# A minibinder meets a tetratricopeptide repeat protein

Let's begin with a methionine, a flexible, oily side chain on a helix of our target, a bacterial tetratricopeptide repeat protein. It shares the binding site with leucines, aromatic rings and charged residues.

Here is the target: MSERDTAFDQANTHLAVGELEQAEACYREAVAADPEFFDGWHALGMTLMKQGKIKEAIGCGLQATTLEPNDLLAWTALSQMYVQDQQIAEAEFAKGNARILSLGGKVKK

And here is our starting minibinder, 71 residues long: MEDLLEKAYRFFKDADEDDAREFAEAVREAIETGDDSELVRRFAELDPDDPMYDAFLYIVQEFRSLRRKAQ

That methionine is the target's Met46, and the binder meets the site mainly through its third and fourth helices. Every structure and outcome here comes from computation, with nothing measured by experiment. Each mutant is made from the best design so far, which I'll call the working design.

## Along the third and fourth helices

Following A44I, Y53W and K69R, the predicted complex is about equally stable, so we keep the starting design. Ile44 adds contact with the target's Leu73, which binder Phe43 loses. Trp53 stays on target Met46 but gives up the hydrogen bond to Gln80, and Arg69 preserves the salt bridge to target Asp9.

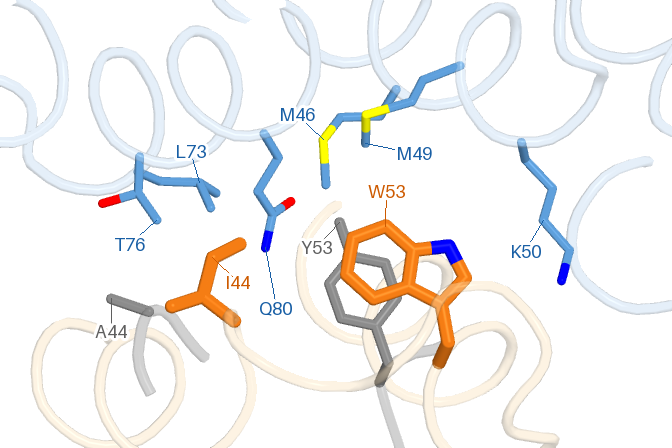
Y53W and A44I near target Met46, Leu73, Thr76 and Gln80, with old side chains gray, new ones orange and target residues blue. In every panel, a dashed line is a polar contact in that particular model; the description keeps to bonds found in a majority of the models.

So here's the deal with R68A: it is predicted to bind worse. The binder's Arg68 forms salt bridges with target Asp5 and Asp39 and leans on Phe37. Alanine has neither the charge nor the reach, and no reliable binding arrangement emerges.

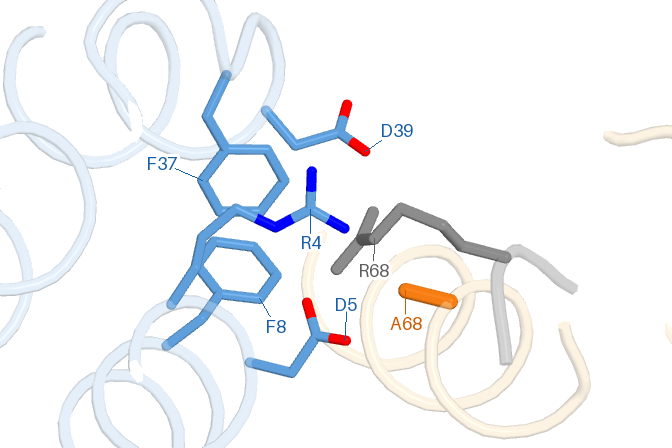
R68A beside target Arg4, Asp5, Phe37 and Asp39.

The complex bearing F43V, Y53L and R64K is likely looser in the model. The original residues touch target Leu73, Met46 and Gln80, with the arginine pairing with Asp39 and Asp71. This mutant can't be placed with confidence, so we can't say which loss matters.

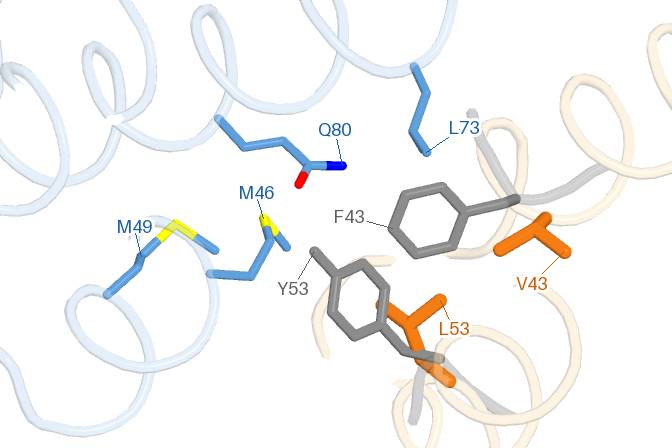
Y53L and F43V overlaid on the earlier pose, near target Met46, Leu73 and Gln80.

Carrying A44H, P48L and R64N, the binder is expected to attach far less firmly. Its pose is uncertain. Asparagine cannot supply the arginine's salt bridges, though the changes beside target Thr76 and Gln80 may also contribute.

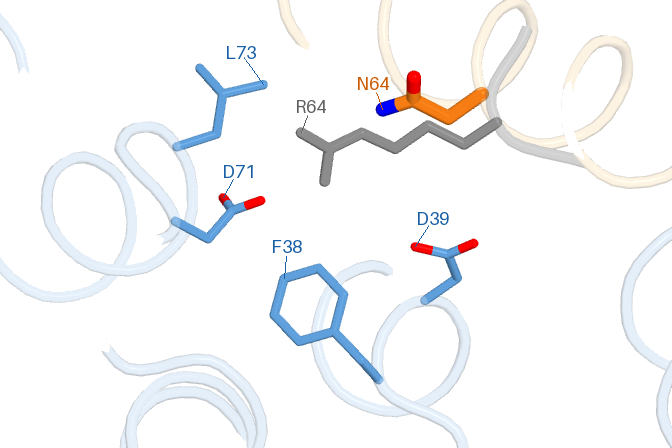
R64N near target Asp39, Asp71 and Leu73.

Take note of V40L, Y53R and K69G: this mutant is predicted to bind far less tightly. It has no dependable pose to inspect. Plausibly, a charge beside target Met46 and the missing partner for Asp9 both hurt, and the larger residue 40 may crowd target Leu72 and Leu73.

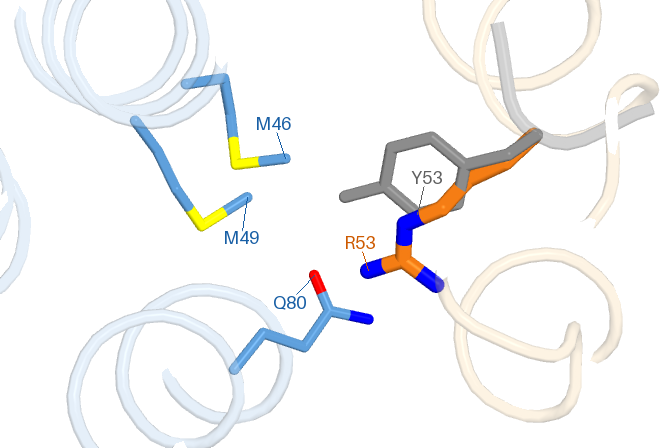
Y53R overlaid on the earlier pose, near target Met46, Met49 and Gln80.

Following V60I, the modelled complex is more stable, and this becomes the working design. Either side chain only grazes target Leu73. Elsewhere, binder Ala44 gains target Leu72, and binder Arg68 settles against target Phe8 and Asp39, so the extra carbon may act by adjusting the fit.

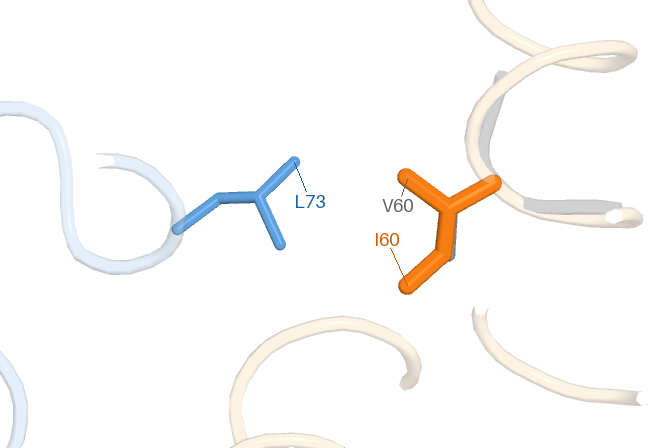
V60I beside target Leu73.

Here's the deal with P48N, R64N and S65E: predicted binding is far worse. No convincing pose results, but consider the charges. We remove an arginine from target Asp39 and Asp71, and replace a serine hydrogen-bonded to Asp9 with an acid. Both changes probably suit this acidic surface poorly.

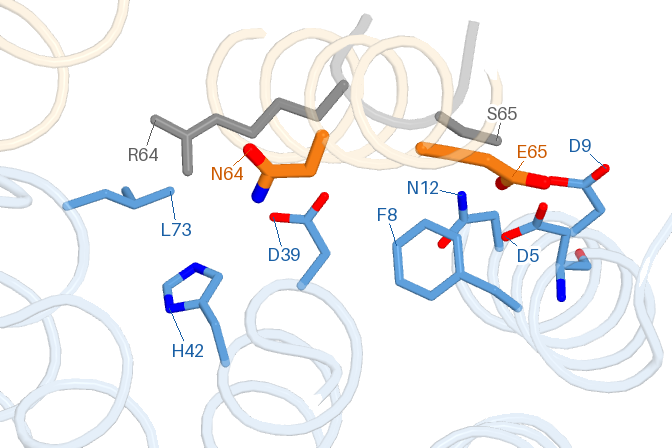
R64N and S65E overlaid on the earlier pose, near target Phe8, Asp9 and Asp39.

## Around the target's Met46 and Lys50

The complex bearing D54I is computed to be far tighter, and we carry the substitution forward. The aspartate's salt bridge to target Lys50 gives way to isoleucine packing against that lysine, which now hydrogen-bonds to the backbone of binder Pro48. The binder's Phe43 and Leu57 gain target Met46 and Leu15 respectively, though some other contacts lapse. An exposed salt bridge competes with water, so covering the lysine's hydrocarbon stem may be worth more.

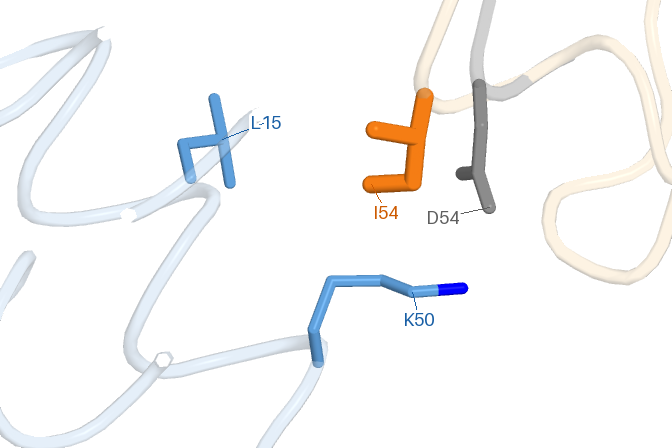
D54I with target Leu15 and Lys50.

Carrying Y53W alone, the binder is expected to attach less firmly. Tryptophan keeps target Met46 and reaches Met49 and Lys50, but the hydrogen bond to Gln80 disappears, and binder Ile54 comes off the lysine. The new packing apparently doesn't repay those losses here.

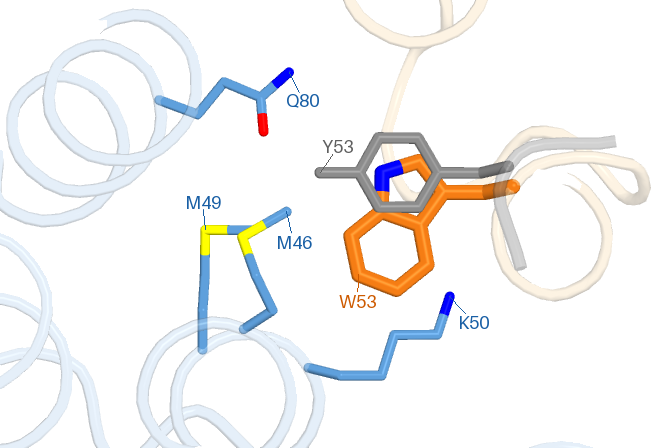
Y53W among target Met46, Met49, Lys50 and Gln80.

## The first helix and the middle of the site

Now note R10E, P48V and K69R: this mutant is predicted to bind far less tightly. Position 10 loses its faint touch on target Ala16 and Val17. Val48 keeps the backbone bond to target Lys50 but leaves Gln80, while Arg69 behaves like the lysine it replaces. These modest changes don't fully explain the drop.

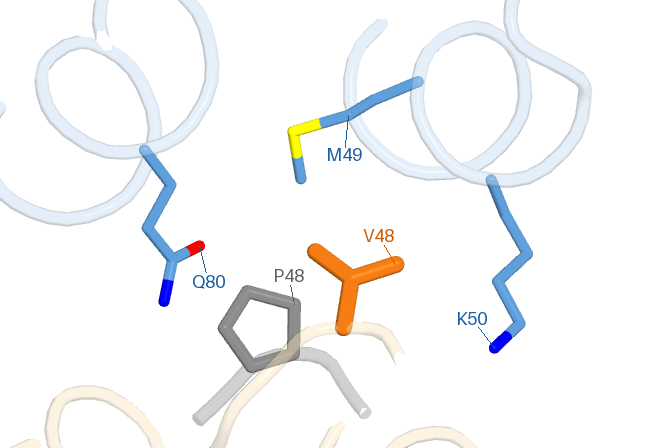
P48V near target Met49, Lys50 and Gln80.

Following L5I, the predicted complex is far less stable. Neither residue makes lasting contact with the target, yet binder Phe11 leaves target Ala16, and binder Arg64 and Arg68 lose packing against target Asp39. Perhaps isoleucine, branched close to the backbone, disturbs the binder's own fold.

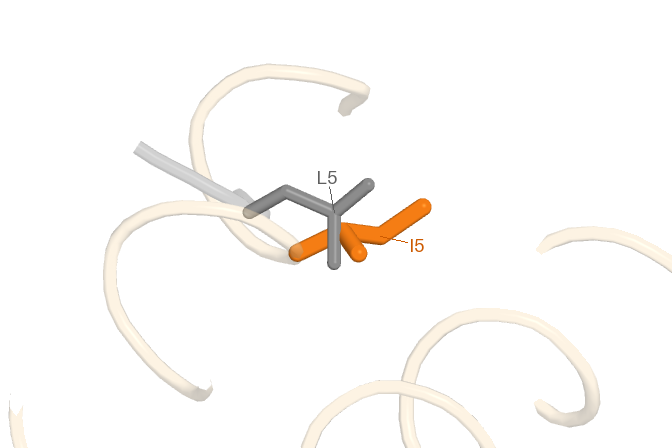
L5I, with no target residue near enough to draw.

So here's the deal with A44I, Y53W and Q61N: predicted binding is better, and all three join the working design. Ile44 stays on target Thr76, and Trp53 trades target Gln80 for Lys50. Asn61, though shorter, keeps the glutamine's contact with target Phe8 and its hydrogen bonds to Asn12 and Tyr27. The contacts offer no clear explanation, and no single substitution gets the credit. Remember that Y53W alone is unfavorable.

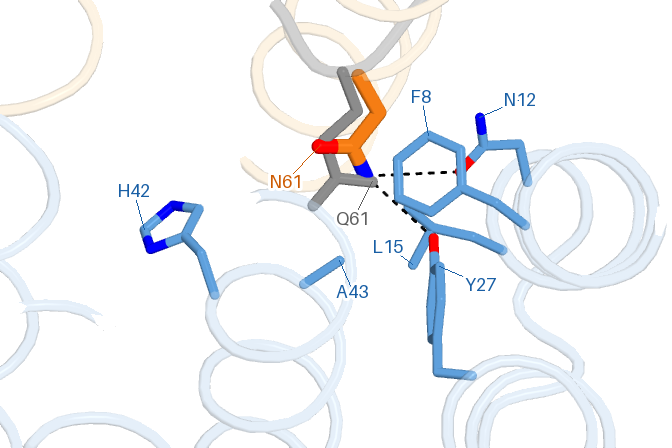
Q61N among target Phe8, Asn12 and Tyr27.

The complex bearing F11L, P48V and K69R is likely looser in the model. Leu11 only brushes target Ala16, where the phenylalanine ring packs well. Val48 adds packing against target Lys50, and Arg69 keeps the same partners. Losing the ring, or proline's rigidity in the loop, could be responsible.

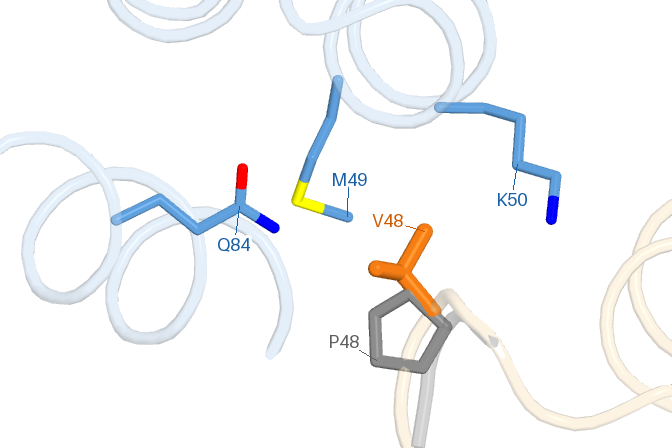
P48V near target Met49, Lys50 and Gln84.

## The acidic patch and beyond

Carrying K69R alone, the binder is expected to attach about as firmly, so lysine stays. Both side chains rest on target Met1 and pair with Asp9, suggesting that either positive group will serve.

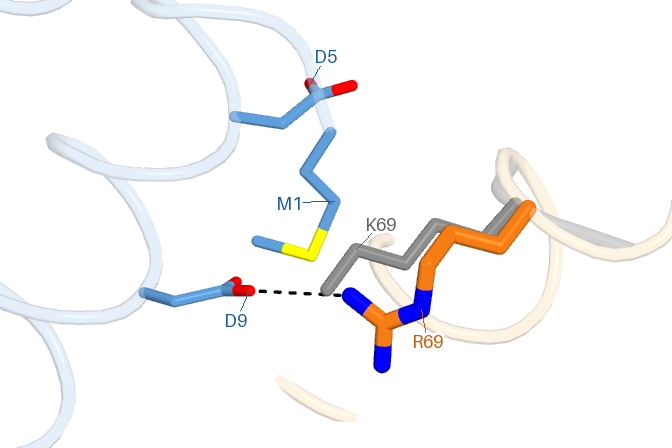
K69R beside target Met1, Asp5 and Asp9.

Take note of S65A: it is predicted to bind about as tightly, and we keep serine. Alanine holds the contact with target Phe8 but loses the hydrogen bond to Asp9. That bond may be worth little, or its loss may be offset as binder Glu62 no longer sits near the same aspartate.

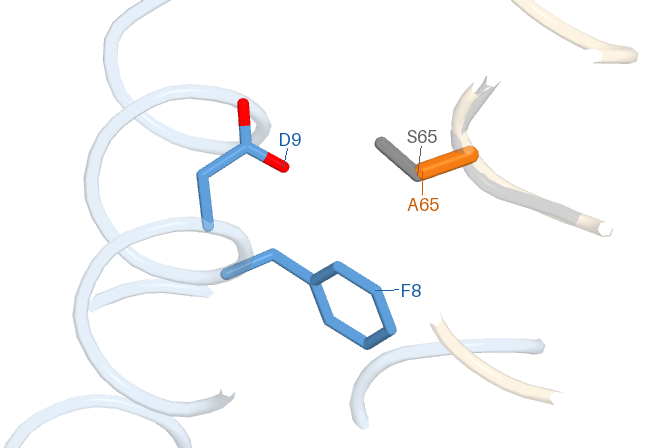
S65A beside target Phe8 and Asp9.

Following E38L, the modelled complex is about equally stable, and the working design stands. Neither side chain engages the target consistently, so the added hydrophobic surface presumably has nothing to cover.

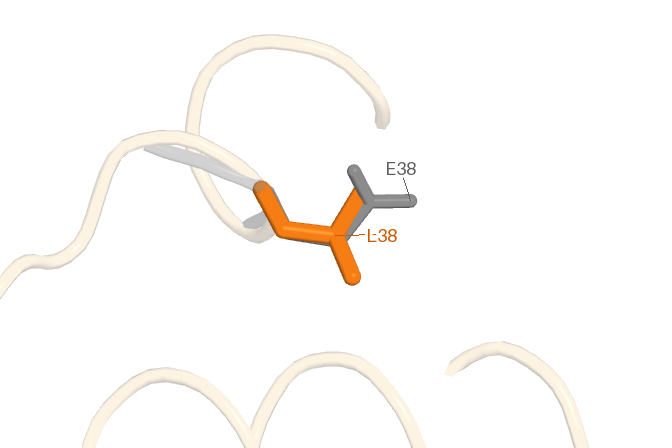
E38L, with no target residue close enough to show.

Here's the deal with R64E: it is predicted to bind worse. The salt bridge to target Asp71 goes, and the glutamate lies near Asp39, where repulsion is likely. The binder's Val40 and Ile60 also lose target Leu72 and Leu73, respectively.

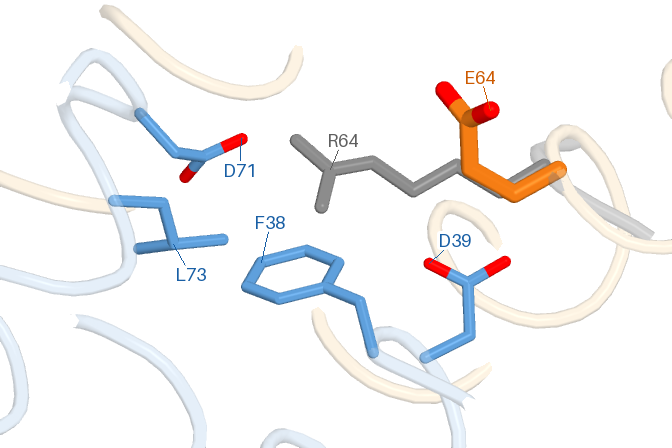
R64E near target Asp39, Asp71 and Leu73.

The complex bearing R68W is computed to be looser. Tryptophan lies against target Asp5, Phe8 and Phe37 and even hydrogen-bonds to Asp39. But the salt bridges vanish, as does the bond from binder Ser65 to target Asp9. Together with R68A, this suggests that bulk can't replace charge here.

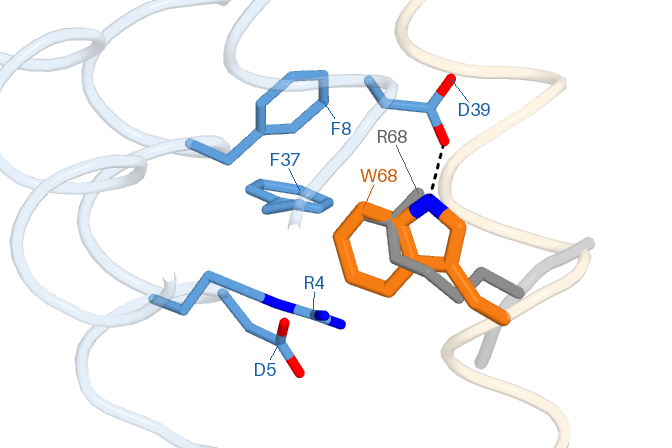
R68W among target Asp5, Phe8, Phe37 and Asp39.

Carrying Y58R, N61L and R68V, the binder is expected to attach far less firmly. Position 58 loses target Asn12. Leu61 gains target Ala43 but cannot hydrogen-bond to Asn12 or Tyr27, and Val68 forfeits the salt bridges. Any of these losses could contribute.

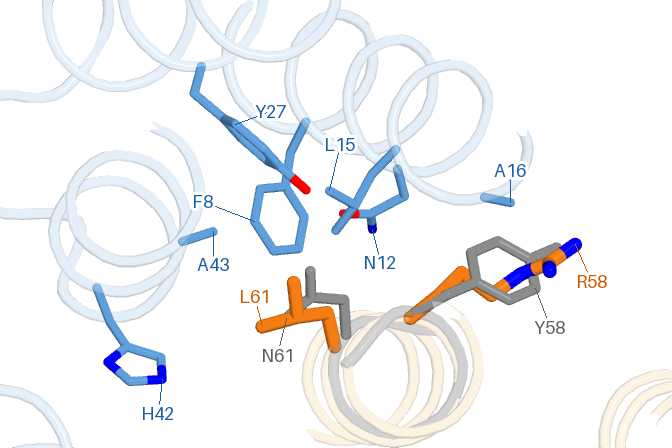
N61L and Y58R near target Phe8, Asn12, Ala16, Tyr27 and Ala43.

## The whole interface

The best design overall carries A44I, Y53W, D54I, V60I and Q61N. Its interface is modelled with confidence, and its predicted binding is far better than the starting design's.

Here is its sequence: MEDLLEKAYRFFKDADEDDAREFAEAVREAIETGDDSELVRRFIELDPDDPMWIAFLYIINEFRSLRRKAQ

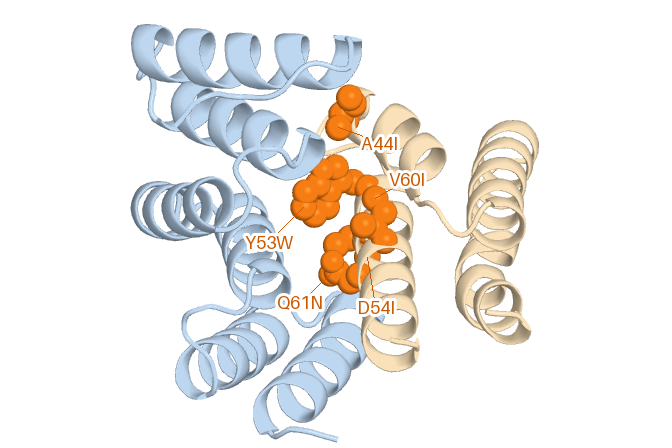
The final complex, with the target pale blue, the binder pale orange and the substituted side chains as orange spheres.

So what does this target want? At the acidic patch, the predictions favor long, positive side chains: arginine at binder position 64 for target Asp71, arginine at 68 for target Asp5 and Asp39, and lysine or arginine at 69 for target Asp9. In the middle, they favor designs with an amide at 61 bonding to target Asn12 and Tyr27, and aromatic rings at 11 and 58 against target Ala16, although these positions change only in combinations. Position 65 accepts serine or alanine.

Elsewhere they favor hydrophobic packing, above all isoleucine at 54 against target Lys50 and Leu15, along with isoleucine at 60. Binder positions 40, 43, 44, 53 and 57 cover the surface around target Met46, Leu73 and Thr76, with tryptophan at 53 favored only alongside A44I and Q61N.

The predictions advise against removing the positive charge at 68, reversing it at 64, or replacing the binder's Pro48 casually, since every combination that does so fares worse. And treat the binder's Leu5 with care: even a conservative substitution away from the interface can cost a great deal of predicted binding.